How does a protein hold on to a surface made largely of loops? The site considered here, on a 2'-5' RNA ligase from Streptomyces, mixes nonpolar side chains with glycine-rich stretches of exposed backbone. A partner must cover the former without stranding the polar groups of the latter away from water. All structures and binding effects below, however reasonable, are computed predictions rather than measurements.

Target: MNEDTDLGGGESGGEPAAADWPDIPGDTAFTIRVPEADPLVRAAFPAHVTVLYPFLHESRIDTATHHALTGLFAGHDAFTLAFDAFDRYPGVLYLAPWPHAPVTALTKDLTRRWPEAVPYRGIFGAGLAPHLTVANDEGPATQDAAYGALQAELAPALPLSCHVDAVQLIVWDGRRWQDRAEYRLAPRS

Starting minibinder, 63 residues: SKEEKIKELEKLAMMLALIIYFNEKAMKNDDLSDEEKEKQFKNFIKNFKKYLKRFIKVLKELQ

The binder's first helix lays Met14, Ala17, Leu18 and Tyr21 around target Pro90, and Met15, Ile19 and Phe22 against target Phe124. Its second helix meets the target loop from Gly122 to Ala126. Each mutant is made from, and compared with, the best binder so far, called the parent sequence.

Once Phe22 to Ser, Gln40 to Met and Arg54 to Ala are made, the binder is predicted to grip more loosely. Phe22 packs against target Tyr89, Phe124, Gly127 and Leu128, whereas serine reaches only Phe124. Met40 also gives up a hydrogen bond to target Ala126 and the binder shifts, so the blame may be shared.

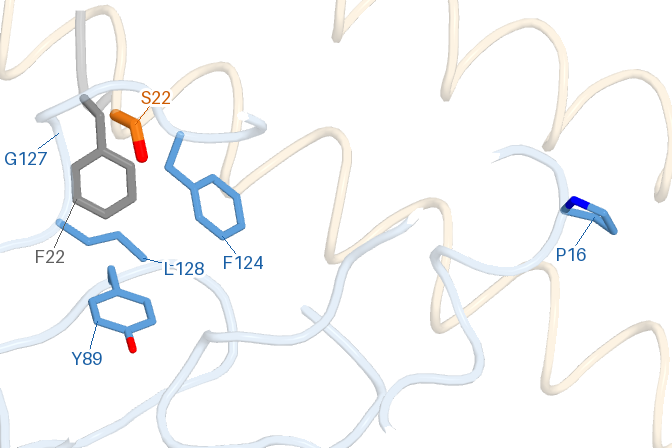
Phe22 to Ser, with the old side chain gray, the new one orange, and target residues including Tyr89 and Phe124 blue. Dashes in these pictures mark polar contacts in a single prediction; the text counts only contacts that most of the models share.

Combining Met14 to Arg, Met15 to Gln and Phe22 to Asp gives what is expected to be a far worse binder. No reliable bound arrangement emerges. Charged and polar groups replace side chains that covered target Pro90 and Phe124, and are presumably costly to bury.

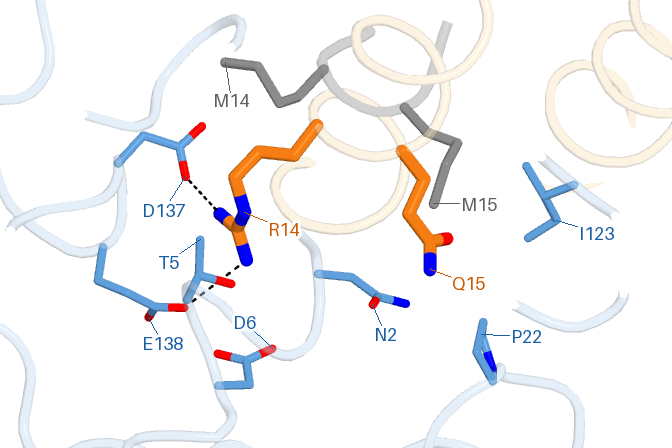
Met14 to Arg and Met15 to Gln, with target Ile123, Asp137 and Glu138.

The variant with Met15 to Gln, Leu18 to Tyr, Phe22 to Met and Arg54 to Phe is modelled as much less able to bind. Its placement is too uncertain to assign contacts. Tyr18 may crowd target Tyr89 and Pro90, or flexible Met22 may substitute poorly for a flat ring.

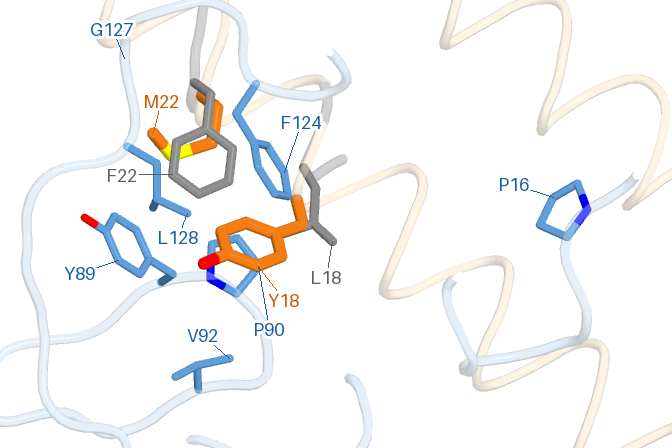
Leu18 to Tyr and Phe22 to Met, with target Tyr89, Pro90 and Phe124.

Lys11 to Arg likely leaves predicted complex formation unaffected. Both side chains are positive, and neither makes a lasting target contact from this first-helix position.

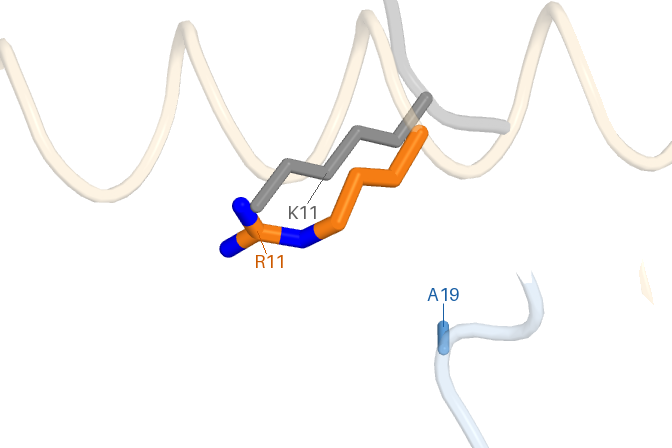
Lys11 to Arg, with target Ala19.

Once Asn47 becomes Gln, the binder is expected to grip more tightly. This second-helix residue loses its hydrogen bond to the backbone of target Gly122 but stays against Ile123. The extra methylene may suit that nonpolar neighbor, although the contacts alone do not explain the gain. This mutant becomes the parent sequence.

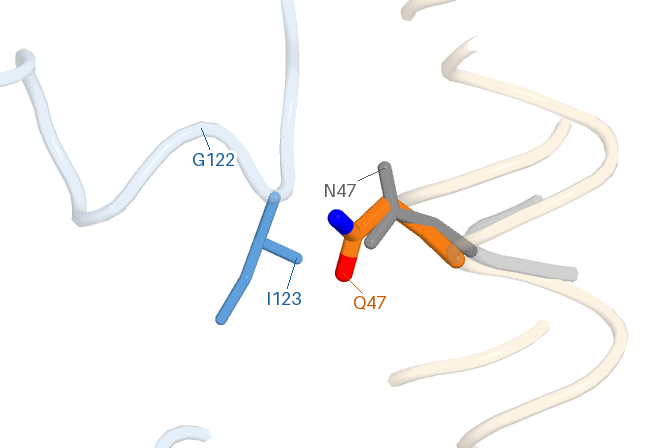
Asn47 to Gln, with target Gly122 and Ile123.

Met15 to Leu is probably neutral for computed binding. Leucine keeps target Ala18 and Phe124 but lets go of Ala19, while binder Ala17 leaves target Pro90. Either nonpolar side chain appears adequate, and the parent sequence stands.

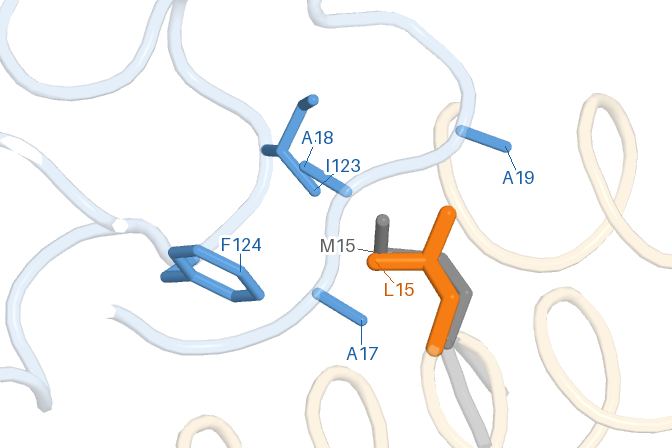
Met15 to Leu, with target Ala18, Ala19 and Phe124.

Glu8 to His, Tyr21 to Arg, Phe22 to Pro and Tyr51 to Arg are together predicted to leave the binder far less able to bind. No dependable complex is found. The rings that met target Tyr89, Ile123 and Phe124 are gone, and proline, lacking an amide hydrogen, may disrupt the first helix.

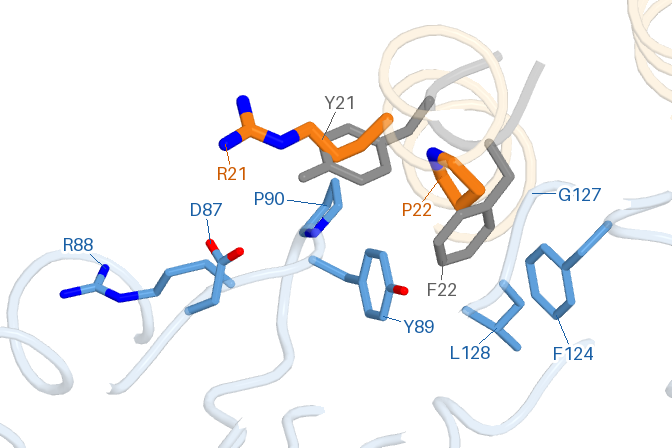
Phe22 to Pro and Tyr21 to Arg, with target Arg88, Tyr89 and Phe124.

Gln47 to Tyr likely disfavors formation of the modelled complex. Tyrosine retains target Ile123 and adds a hydrogen bond to the backbone of target Arg121, but binder Tyr21 and Gln40 lose their bonds to the target backbone. Accommodating the ring may disturb the wider fit.

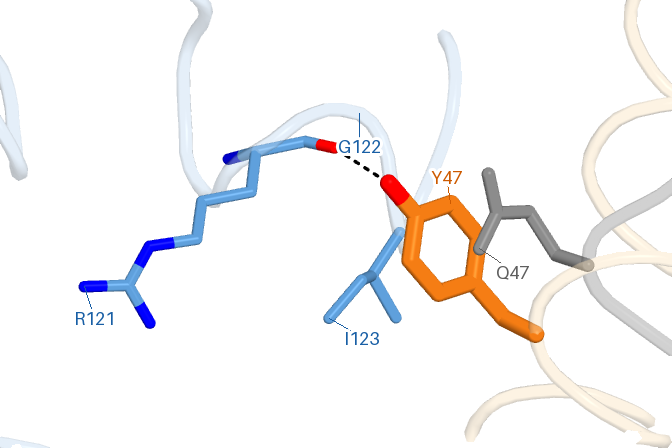
Gln47 to Tyr, with target Arg121, Gly122 and Ile123.

With Leu18 changed to Ala, the predicted grip is about as tight as before. Alanine keeps target Phe124 but cannot reach Pro16, Tyr89 or Pro90, and binder Tyr21 loses its hydrogen bond. New packing of binder Glu10 on target Pro140, and binder Gln47 on target Gly122, may compensate. The mutation is not kept.

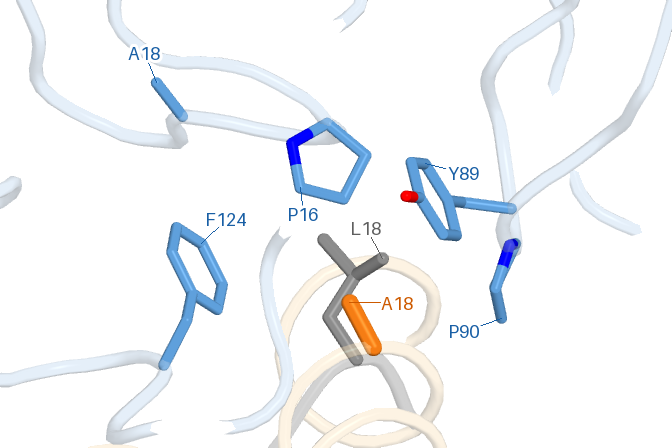
Leu18 to Ala, with target Tyr89, Pro90 and Phe124.

Lys11 to Asp, Met14 to Asn, Leu32 to Phe and Gln40 to Ser yield a predicted worse binder. Met14 spans target Ala18, Pro90, Gly91, Gly139 and Pro140, of which asparagine retains only Pro140, and Ser40 disengages. Phe32, in a binder loop, settles against target Ala126, apparently without repaying these losses.

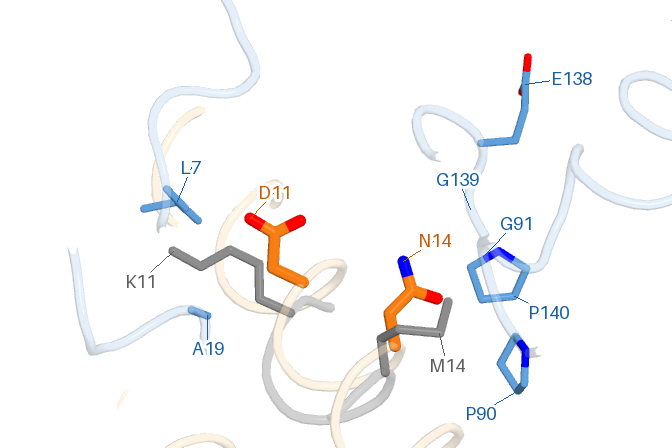
Met14 to Asn and Lys11 to Asp, with target Ala19, Pro90 and Pro140.

The Ile19 to Tyr variant is computed to be much less able to bind. Tyrosine gains a hydrogen bond to the backbone of target Ile123 but loses Phe124. Binder Met15 also leaves target Phe124, and binder Gln47 and Tyr51 leave target Ile123, suggesting that the larger side chain wedges the surfaces apart.

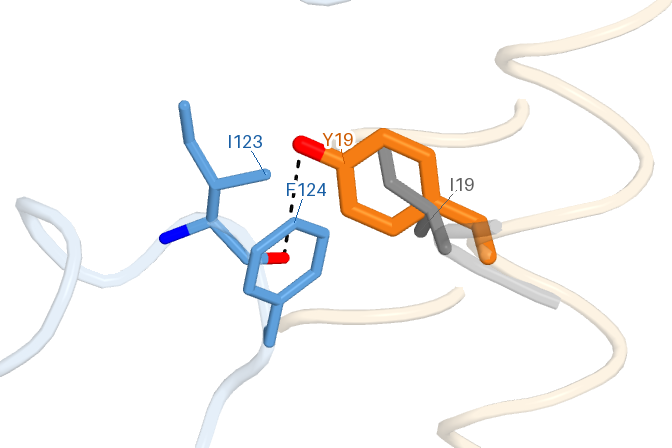
Ile19 to Tyr, with target Ile123 and Phe124.

Lys11 to Arg, Leu18 to Gln and Phe44 to Met together likely favor complex formation, by prediction. Gln18 preserves packing against target Tyr89, Pro90 and Phe124 and adds a hydrogen bond to the Pro90 backbone. Arg11 only grazes the target and Met44 makes no stable contact, so Gln18 is a plausible, though unproven, source of the gain. All three enter the parent sequence.

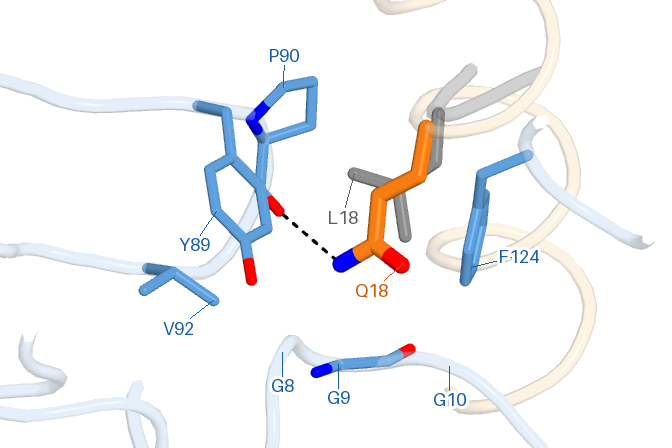
Leu18 to Gln, with target Tyr89, Pro90 and Phe124.

Once Met14 to Thr, Met15 to Leu, Ala17 to Met and Tyr51 to Pro are made, the modelled grip tightens. The binder shifts, with Thr14 easing off target Pro90 and Gly91 while Met17 spans target Pro90 and Pro140. Pro51 abandons target Ile123, but Leu15 now covers both it and Phe124. Packing duties seem to be redistributed, and all four mutations are carried forward.

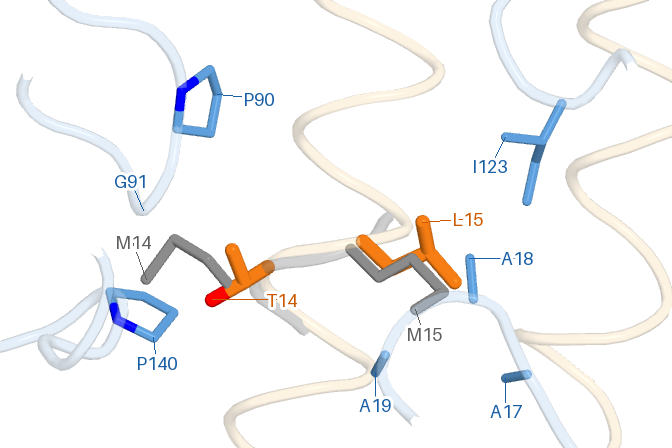
Met15 to Leu and Met14 to Thr, with target Pro90, Ile123 and Pro140.

Arg11 to Trp, Tyr21 to Val and Arg54 to His probably make a worse binder, according to the prediction. Valine retains target Pro90 but loses Tyr89 and the hydrogen bond to the Arg88 backbone. Trp11 trades target Ala19 for Leu7 and His54 finds target Pro16, but in the shifted complex binder Met17 and Gln18 each lose some packing.

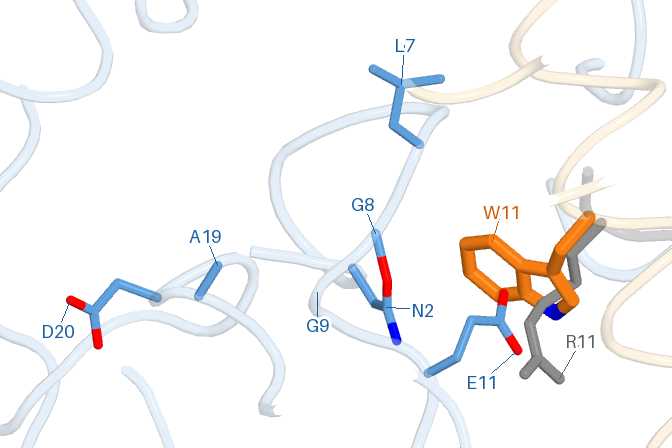
Arg11 to Trp, with target Leu7 and Ala19.

The variant with Glu10 to Asp, Arg11 to Lys, Tyr21 to Met and Arg54 to Ala is expected to bind less well. Met21 still covers target Tyr89 and Pro90 but lacks the hydrogen bond, and the binder moves, drawing its Gln18 off target Phe124. Nonpolar bulk alone may not replace tyrosine, though the other mutations cloud the comparison.

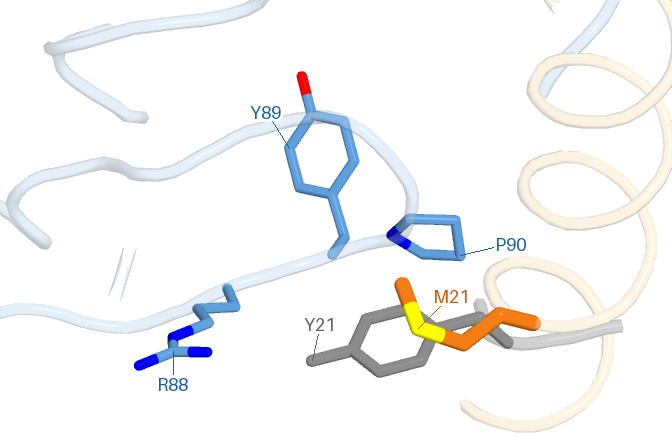
Tyr21 to Met, with target Arg88, Tyr89 and Pro90.

Ala13 to Gly, Leu15 to Ser and Ile19 to Thr are predicted to disfavor complex formation strongly. Small, polar Ser15 and Thr19 both release target Ile123 and Phe124. The binder shifts and its Tyr21 loses the bond to target Arg88. Glycine may also loosen the helix.

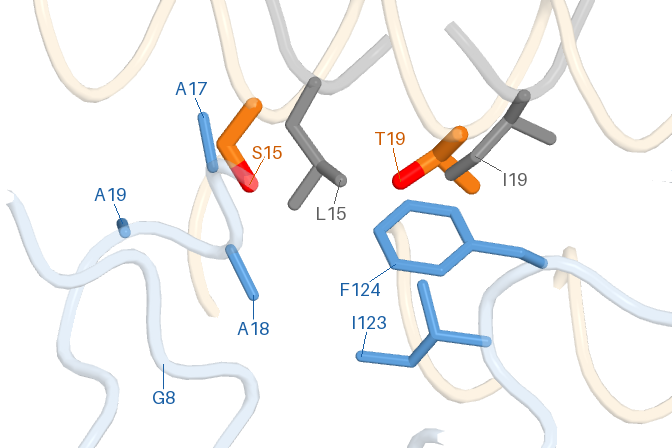
Leu15 to Ser and Ile19 to Thr, with target Ile123 and Phe124.

After Met17 to Val, Phe22 to Asn and Gln47 to Tyr, the computed grip is far looser. Val17 falls short of target Pro140, Asn22 keeps only target Phe124, and binder Leu15 comes away from target Ile123 and Phe124. New hydrogen bonds from binder Tyr47 and Arg11 seem a poor exchange for this packing.

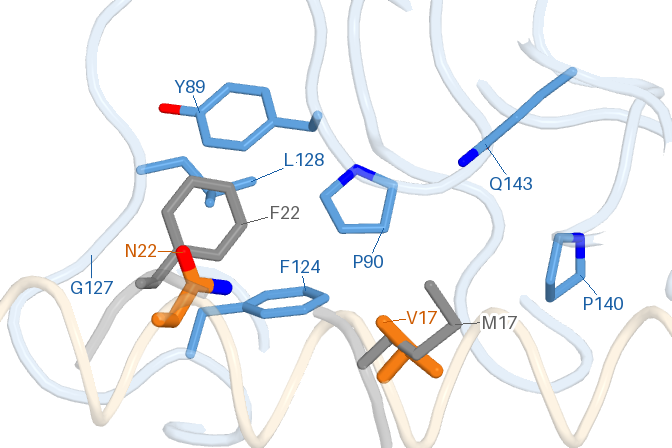
Phe22 to Asn and Met17 to Val, with target Tyr89, Phe124 and Pro140.

Gln40 to Leu is probably a neutral change in predicted binding. Hydrogen bonds to the backbone of target Phe124 and Ala126 give way to packing on Gly125, while binder Glu10 settles against target Pro140. The trade appears even, and Gln40 stays.

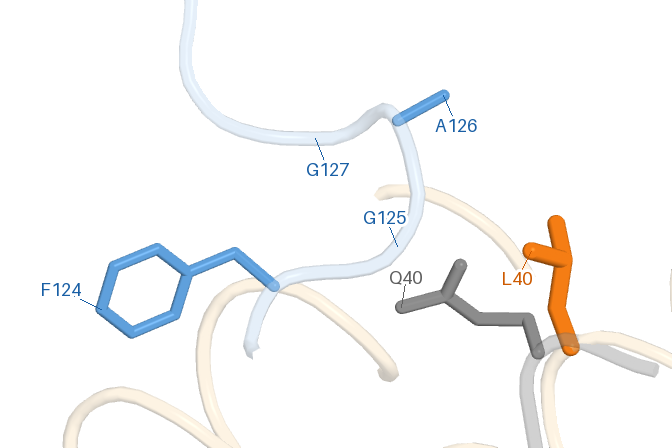
Gln40 to Leu, with target Phe124, Gly125 and Ala126.

The best design carries Arg11, Thr14, Leu15, Met17, Gln18, Met44, Gln47 and Pro51. It is predicted to bind far better than the starting design, through a confidently modelled interface.

Final sequence: SKEEKIKELERLATLLMQIIYFNEKAMKNDDLSDEEKEKQFKNMIKQFKKPLKRFIKVLKELQ

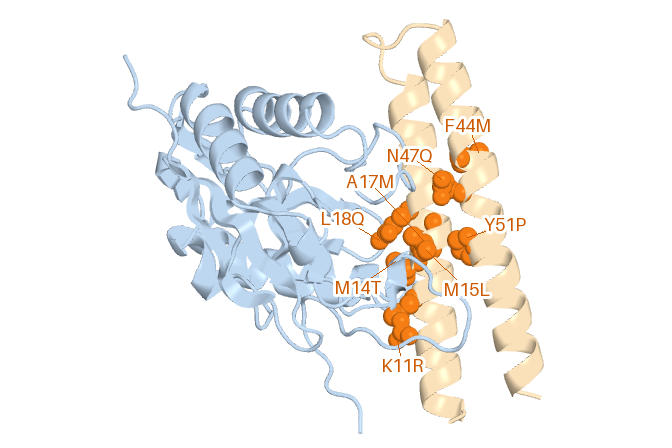
The final complex, with the target pale blue, the binder pale orange, and side chains that differ from the start as orange spheres.

For this target, the predictions favor a closely fitted nonpolar face on the first helix. Medium-sized side chains at binder positions 15 and 19 cover target Ile123 and Phe124, and Met17 links target Pro90 and Pro140. Aromatic Tyr21 and Phe22 meet target Tyr89, and every mutant replacing either fares worse, although always alongside other mutations.

Around this face, the predictions favor glutamine at binder position 47, against target Gly122 and Ile123, and more tentatively at position 18, where it both packs and bonds to the target backbone. Binder Asn43 also bonds to that backbone but is never varied, while position 40 accepts glutamine or leucine. The predictions argue against tyrosine at 19 or 47, against small or polar replacements at 15, 19 and 22, and against buying a new hydrogen bond at the expense of the surrounding fit.